# A nanobody against an ArsR family regulator

A methionine, set where a charged loop gives way to a helix, stood out among the many lysines of this site. The target was an ArsR family transcriptional regulator from Faecalicoccus, possibly a single domain of it, and the binder was a nanobody. Every structure and outcome here was computed, so real binding may differ.

The target sequence: MSKVDNSLQEACKKRIEDLRKDFLSLRTVFLALGDETRQLILLTLLEQEPKELRVNELAQHTYLSRPDVSHHLQILKNAGLLELRKEGTKNYYSIKKETMIFYQMKEMFSKIECTIRDKQNQDQ

The starting nanobody: QVQLVESGGGLVQAGGSLRLSCAASGFTLGINQVWWYRQAPGKEREWVAAIHMETGATWYADSVKGRFTISRDNAKNTVYLQMNSLKPEDTAVYYCNVYAQDDDGDYDHYWGQGTQVTVSA

Backbone model:
């Protein structure tokens, strides 16, 4: 009984340390996603898949100026969420298909949920 | 100018081990994450593992958890993929990928040219 309690405490402590690393590692992603306009841009790109969009097309969907849209696109791209394909003077944006950032976030969320569940089981 | 070079591939029997390296050079700013992907003939490229270079956080695809270990050496700007208990299904060209800032301040994706891993029954 006390050995089982100690093992759970050690697993939870290790998981909390892993979560600390995850939050730090994904900070730029969370900051990029924590904006209403950037959420709209991502939804627009998801809706238009497989079509890649230029800045002027995204400006039409979001009702923002081209400079404002370009600013938000740079933040999303710097977070690793978008691909940019250049064709002459034309810039085409899309969701990066091979990014695993969303998988990394899913793994982090699973750790949080598992930690909460383990603590609730101690109340049995 | 930015280069990623994979090495360490080869032919190995099932159950064996290989250690892949991804050496990065030509970056003016630090690399954030390094990802390993693999592509078997006739199949889509799939993600394998990732490591965050500053925090040391690691992630693994379900198909390799417990068998593969990703690690880093920041002094050498190098990432390693230790592959144990190899199966014929692990046969693929393995690629590393980074998202890093270039000299112009733009972030871009850089891919290595790949290293072949072949696991015989």
């Amino acid at each position: 009984m006390s050995k089982v309690d100690n093992s759970l405490q050690e697993a939870c402590k290790k998981r909390i340390e892993d979560l600390r690393k995850d939050f730090l590692s994904l900070r730029t992603v969370f900051l990029a996603l924590g904006d209403e306009t950037r959420q709209l841009i991502l939804l627009t790109l998801l809706e238009q898949e497989p079509k890649e969009l230029r800045v002027n097309e995204l400006a039409q969907h979001t009702y923002l100026s081209r400079p404002d849209v370009s600013h938000h696109l740079q933040i999303l791209k710097n977070a690793g969420l978008l691909e940019l394909r250049k064709e002459g003077t034309k810039n085409y944006y899309s969701i990066k298909k091979e990014t695993m950032i969303f998988y990394q976030m899913k793994e982090m969320f699973s750790k949080i949920e598992c930690t909460i569940r383990d603590k609730q089981n101690q109340d049995q | 100018q930015v280069q990623l070079v994979e090495s360490g591939g080869g032919l190995v029997q099932a159950g064996g081990s290989l250690r892949l390296s991804c050496a990065a050079s030509g970056f003016t700013l630090g690399i954030n994450q390094v990802w390993w992907y693999r592509q078997a003939p006739g199949k889509e490229r799939e993600w394998v593992a990732a490591i965050h270079m500053e925090t040391g956080a690691t992630w693994y695809a379900d198909s390799v958890k417990g068998r593969f270990t990703i690690s880093r050496d920041n002094a050498k700007n190098t990432v390693y993929l230790q592959m144990n208990s190899l199966k014929p299904e692990d046969t693929a060209v393995y690629y590393c990928n980074v998202y890093a800032q270039d000299d112009d301040g733009d972030y871009d994706h850089y891919w290595g040219q790949g290293t072949q891993v072949t696991v015989s029954a």

Residues are numbered sequentially along each chain, with no antibody scheme. Substitutions were always in the binder, and each trial was compared with the best so far, the working design.

## 1. Gln33, Tyr99 and Tyr107

We began with Gln33 to Glu, Tyr99 to Glu and Tyr107 to His. Gln33, in CDR1, had hydrogen-bonded to the target's Gln104, and both CDR3 tyrosines had engaged its Lys77 and Asn78. The predicted grip loosened greatly. No reliable pose emerged, and no single substitution could be blamed.

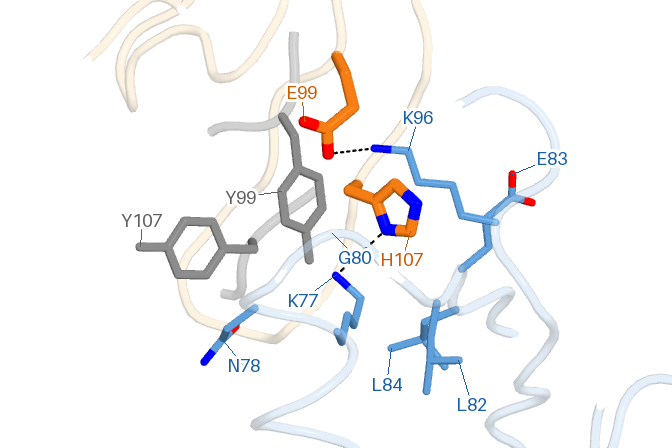
Tyr99 to Glu and Tyr107 to His near target Lys77, Asn78 and Gly80, with old side chains gray, new ones orange and target residues blue. These views use one predicted model apiece and draw its polar contacts as dashes; some don't hold up in repeat predictions, and the text doesn't count them.

## 2. Tyr99, Asp108 and His109

Next came Tyr99 to Phe, Asp108 to Arg and His109 to Leu. Tyr99 had hydrogen-bonded to the target's backbone, Asp108 had grazed its Lys77, and His109 had rested on its Lys96. The result was a large loss in predicted binding. Placement was uncertain, though losing a hydroxyl and adding positive charge near lysines were both plausible costs.

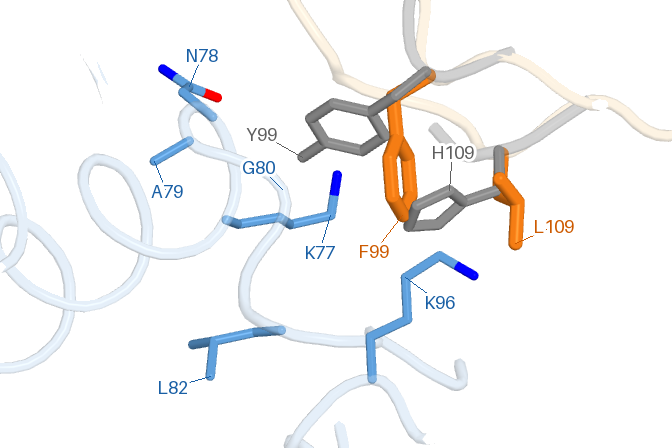
Tyr99 to Phe and His109 to Leu, laid onto the earlier pose, with target Asn78, Gly80 and Lys96.

## 3. Gln33, Tyr99 and Asp106

This trial combined Gln33 to Glu, Tyr99 to His and Asp106 to Asn, the last at a residue that had brushed the target's Gln74. Predicted affinity stood far below the working design's. Without a dependable pose, contacts offered no explanation.

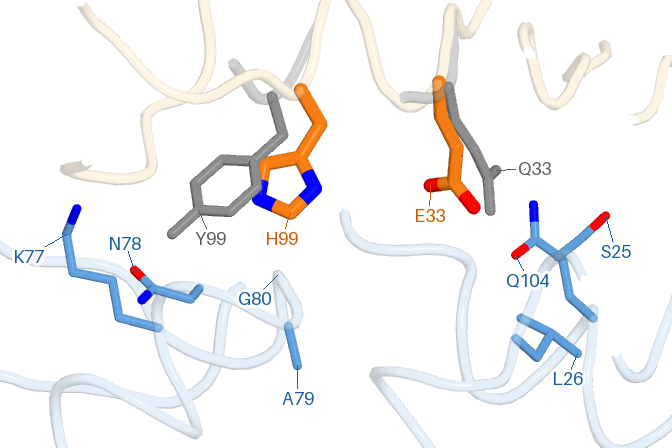
Tyr99 to His and Gln33 to Glu, laid onto the earlier pose, with target Lys77, Asn78 and Gln104.

## 4. His109

Then came His109 to Trp, at the CDR3 position lying against the target's Lys96. Predicted binding went up sharply, and this became the working design.

The tryptophan covered the target's Gly80 and Lys96 and hydrogen-bonded to the Gly80 backbone. Binder Asn97 also gained a hydrogen bond to Lys96, while binder Lys65 lost its salt bridge to target Glu107. The broad indole probably suited a surface of exposed backbone and lysine methylenes.

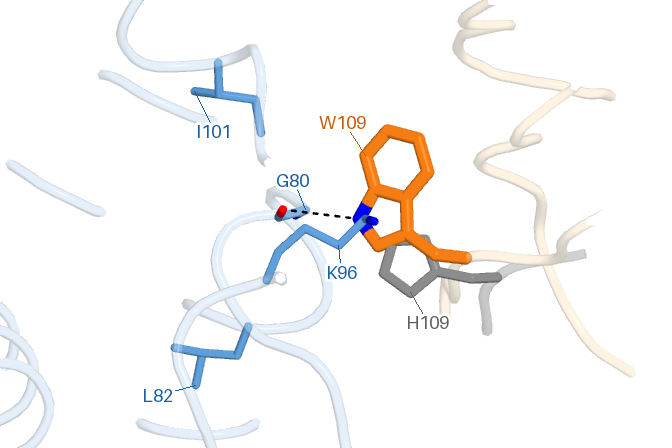
His109 to Trp beside target Gly80, Leu82 and Lys96.

## 5. Trp59, Tyr99 and Asp106

The binder was altered by Trp59 to Arg, Tyr99 to Asp and Asp106 to Gln. These residues had met the target's Gln104, its stretch from Lys77 to Gly80, and its Gln74, respectively. The modelled grip weakened greatly. The pose was unresolved, and removing two aromatics together may have cost too much surface.

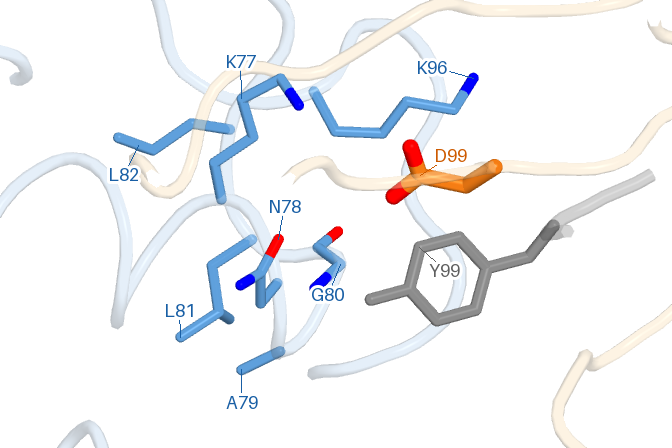
Tyr99 to Asp, laid onto the earlier pose, with target Lys77 through Gly80.

## 6. Asp106, Asp108 and Trp109

We then examined Asp106 to Asn, Asp108 to Gly and Trp109 to His. The aspartates had held the target's Gln74 and Lys77, and the tryptophan its Gly80 and Lys96. Predicted binding suffered a large loss. No trustworthy pose formed; undoing trial 4 probably contributed.

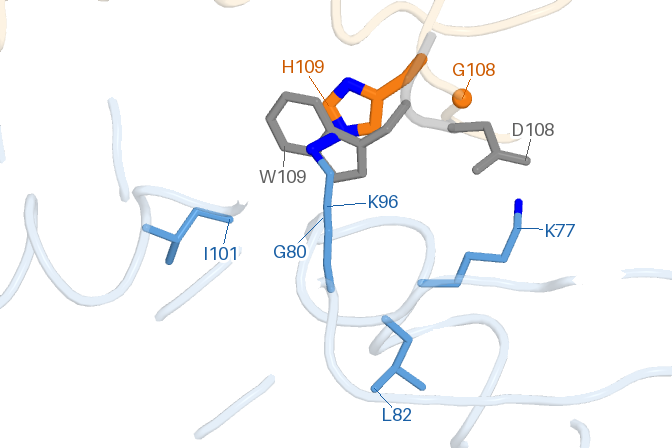
Trp109 to His and Asp108 to Gly, with target Lys77, Gly80 and Lys96.

## 7. Tyr107

Tyr107 to Arg changed a residue whose backbone had hydrogen-bonded to the target's Lys77. Expected affinity stood far below the working design's. The variant could not be placed with confidence. Arginine could in principle have kept a backbone bond, so the old contact did not explain the fall.

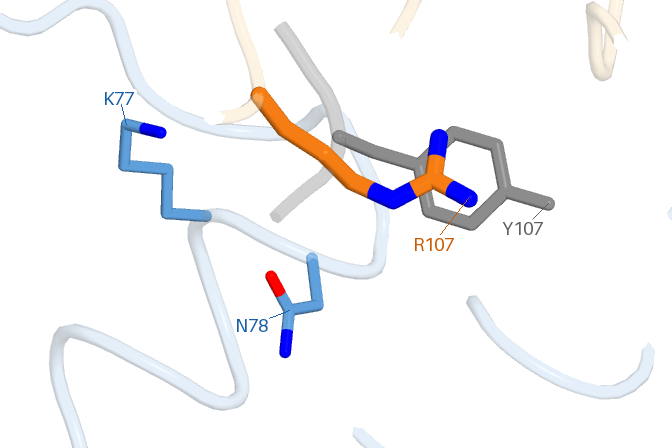
Tyr107 to Arg near target Lys77 and Asn78.

## 8. Trp59

Trp59 to His shrank the CDR2 ring that had leaned on the target's Gln104. Predicted binding went down steeply. The pose became uncertain, suggesting that histidine offered too little surface against this helix.

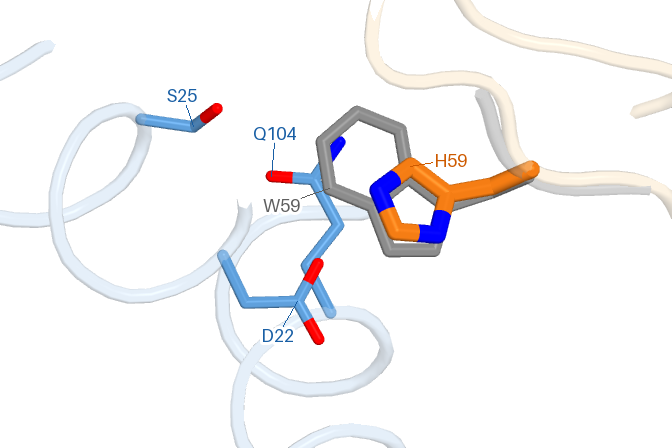
Trp59 to His, laid onto the earlier pose, with target Ser25 and Gln104.

## 9. Gly56, Trp59 and Asp108

Here we had Gly56 to Ile, Trp59 to Tyr and Asp108 to Val. Gly56 had skimmed the target's Lys21, Trp59 had covered its Gln104, and Asp108 had paired with its Lys77. The computed grip loosened greatly. No convincing pose remained, and tyrosine's effect could not be separated from the others.

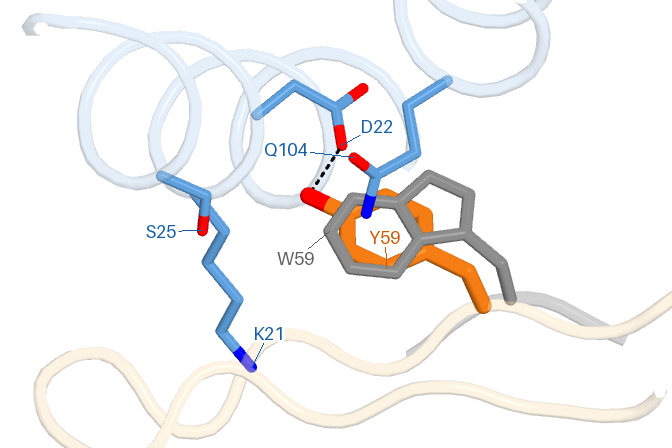
Trp59 to Tyr near target Asp22, Ser25 and Gln104.

## 10. Asp108

Asp108 to Thr removed the charge behind a salt bridge with the target's Lys77. The prediction was rough parity, and the working design was retained. Threonine only grazed the lysine, so the bridge seemed dispensable, as salt bridges competing with water often are.

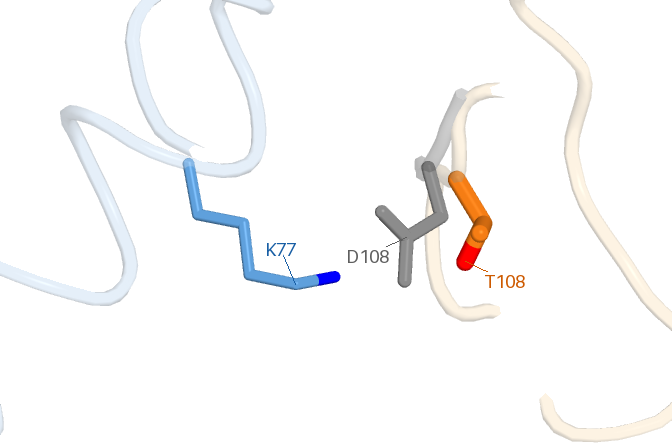
Asp108 to Thr beside target Lys77.

## 11. His52, Trp59 and Tyr107

Next were His52 to Tyr, Trp59 to Asp and Tyr107 to Asn, at residues that had touched the target's Ser25, Gln104 and Lys77, respectively. Predicted affinity stood far below the working design's. No firm placement emerged, echoing the other variants lacking Trp59 without isolating a cause.

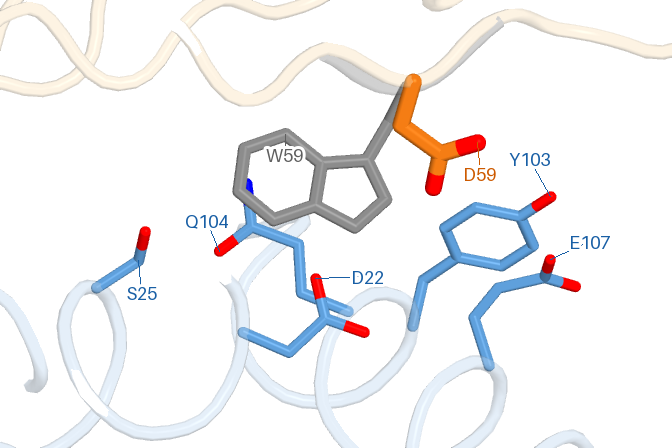
Trp59 to Asp, laid onto the earlier pose, with target Ser25, Tyr103 and Gln104.

## 12. Tyr99, Gly105 and Tyr107

This trial joined Tyr99 to Asn, Gly105 to Thr and Tyr107 to Arg. Tyr99 had hydrogen-bonded along the target's backbone from Lys77 to Gly80, Gly105 had made no steady contact, and Tyr107 had bonded to Lys77. Predicted binding went up, and all three were carried forward.

Asn99 touched the target only lightly, but the Thr105 backbone bonded to target Gln74 and Asn78, and the Arg107 backbone to Lys77 and Asn78. Binder Trp35 reached target Lys96, while binder Arg45 lost its salt bridge to Glu98. Since Arg107 alone had fared badly, the gain probably reflected CDR3 settling differently as a whole.

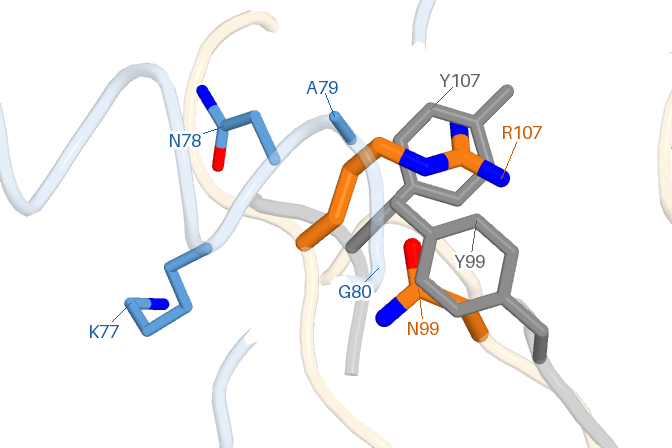
Tyr99 to Asn and Tyr107 to Arg beside target Lys77, Asn78 and Gly80.

## 13. Trp109

Trp109 to Ser replaced a ring that by now spanned the target's Gly80, Glu83 and Lys96 and hydrogen-bonded to its Leu82 backbone. The predicted grip loosened greatly. Serine scarcely reached Lys96, and binder Trp35 lost contact with target Thr99 and Ile101, although binder Asp106 gained a salt bridge to Lys86. The indole apparently steadied neighboring contacts too.

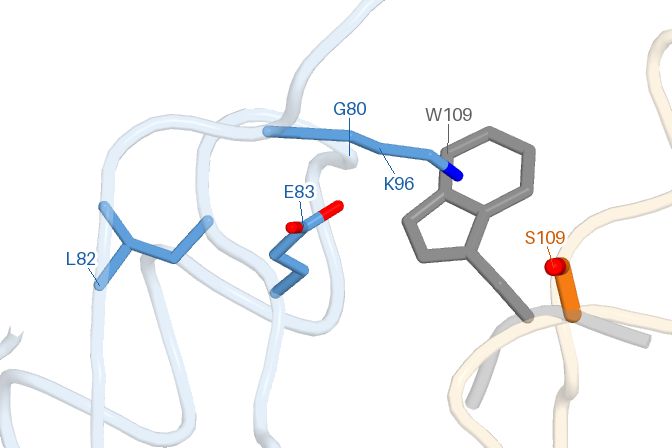
Trp109 to Ser with target Gly80, Leu82, Glu83 and Lys96.

## 14. Trp35

We examined Trp35 to Met, in CDR1, where the ring had lain across the target's Lys96, Thr99, Met100 and Ile101. The result was a large loss in computed binding. Only the Met100 contact survived, though binder Ala57 came to rest on target Lys21. A slender, flexible chain probably could not cover this broad patch.

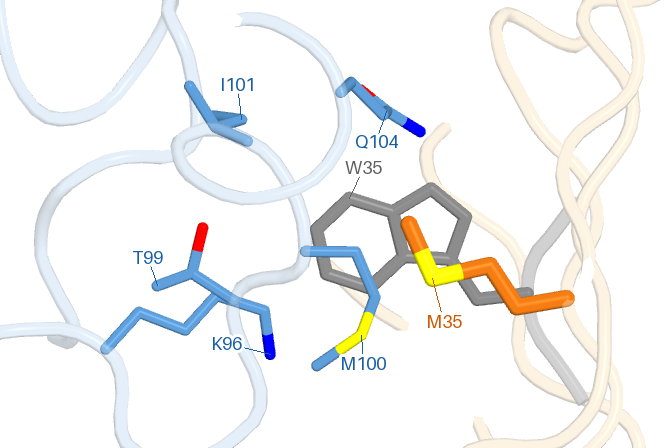
Trp35 to Met with target Lys96, Thr99, Met100 and Ile101.

## 15. Ala57, Asn97 and Arg107

Then came Ala57 to Gly, Asn97 to Val and Arg107 to Met. Ala57 had brushed the target's helix near Lys21, Asn97 had hydrogen-bonded to its Lys96, and Arg107 had held its Lys77 and Asn78. Predicted affinity stood below the working design's.

Met107 preserved the arginine's contacts and Gly57 changed little, but Val97 and binder Trp35 both lost touch with Lys96. That made valine, whose side chain cannot hydrogen-bond, the likeliest cause, though it was not tested alone.

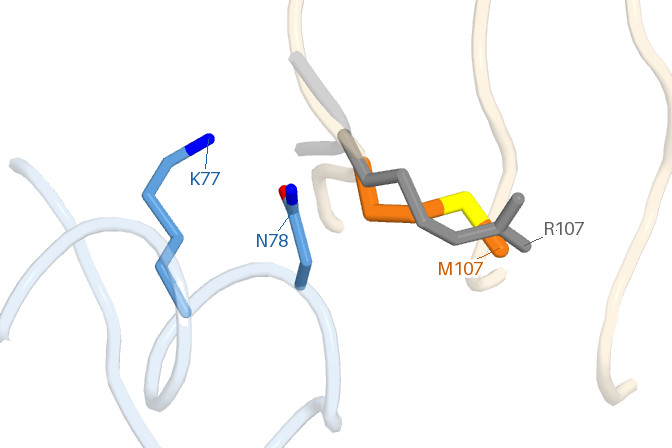
Arg107 to Met beside target Lys77 and Asn78.

## 16. Asn99

Asn99 to Tyr restored the original residue where asparagine had only skimmed the target's Lys77, Asn78 and Gly80. Predicted binding went down sharply.

Tyrosine regained hydrogen bonds to the backbone of Lys77 and Asn78, and binder Arg45 recovered its salt bridge, yet binder Trp35 lost target Lys96. As in trial 7, Tyr99 fared poorly alongside Arg107, perhaps because its bulk hindered the loop's arrangement.

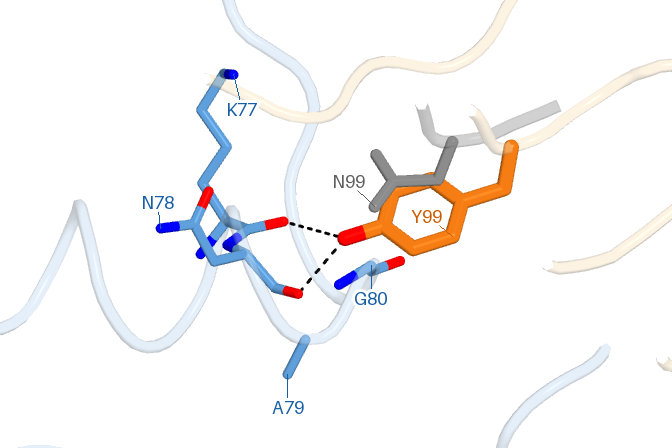
Asn99 to Tyr beside target Lys77, Asn78 and Gly80.

## 17. Asn97, Asp106 and Trp109

The binder was altered by Asn97 to Ser, Asp106 to Leu and Trp109 to Glu. Asn97 and Trp109 had both held the target's Lys96, and Asp106 had formed a salt bridge with its Lys77. The modelled grip weakened greatly. Ser97 and Leu106 made no steady contacts, and a new salt bridge from Glu109 to Lys96 apparently could not offset the combined losses.

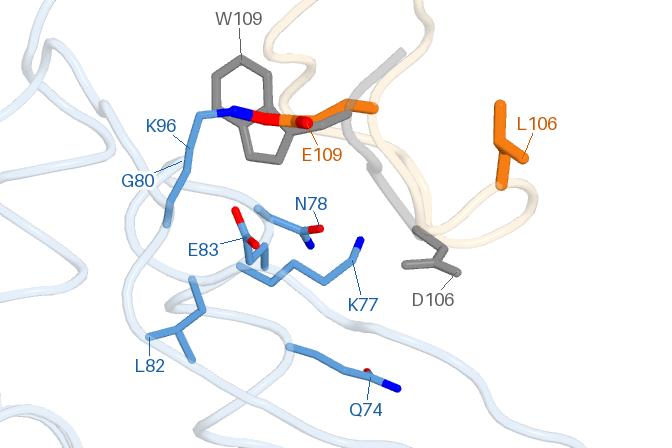
Trp109 to Glu and Asp106 to Leu, with target Lys77, Gly80 and Lys96.

## What this target wanted

The best design came from trial 12 and carried Tyr99 to Asn, Gly105 to Thr, Tyr107 to Arg and His109 to Trp. It had a confidently modelled interface and was predicted to bind far better than the start.

Its sequence: QVQLVESGGGLVQAGGSLRLSCAASGFTLGINQVWWYRQAPGKEREWVAAIHMETGATWYADSVKGRFTISRDNAKNTVYLQMNSLKPEDTAVYYCNVNAQDDDTDRDWYWGQGTQVTVSA

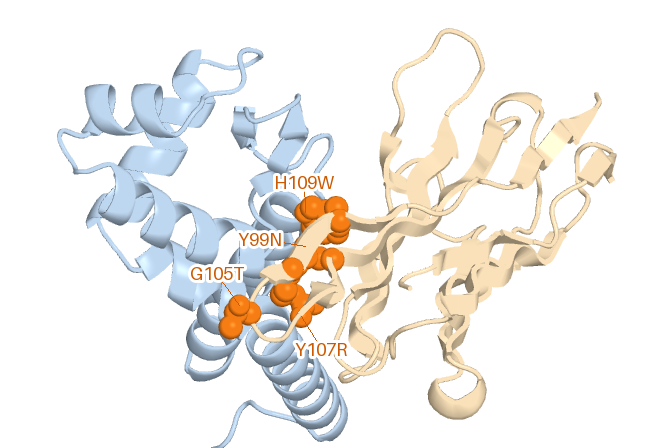
The final complex, target pale blue and binder pale orange, with side chains that differ from the start as orange spheres.

The predictions favored three binder tryptophans: Trp109 over the target's Gly80 and Lys96, Trp35 across the patch around its Met100, and Trp59 against its Ser25, Tyr103 and Gln104. Framework Tyr37 and Trp47 also met the target, at Glu98 and at Met100 and Tyr103, but were never varied.

In CDR3, they favored backbone hydrogen bonds from positions 105 and 107 to the target's Gln74, Lys77 and Asn78, with compact asparagine at 99 and, less certainly, asparagine at 97 to meet target Lys96. They argued against shrinking any of the three tryptophans, pairing Tyr99 with Arg107, or counting on a salt bridge to replace a broad aromatic contact.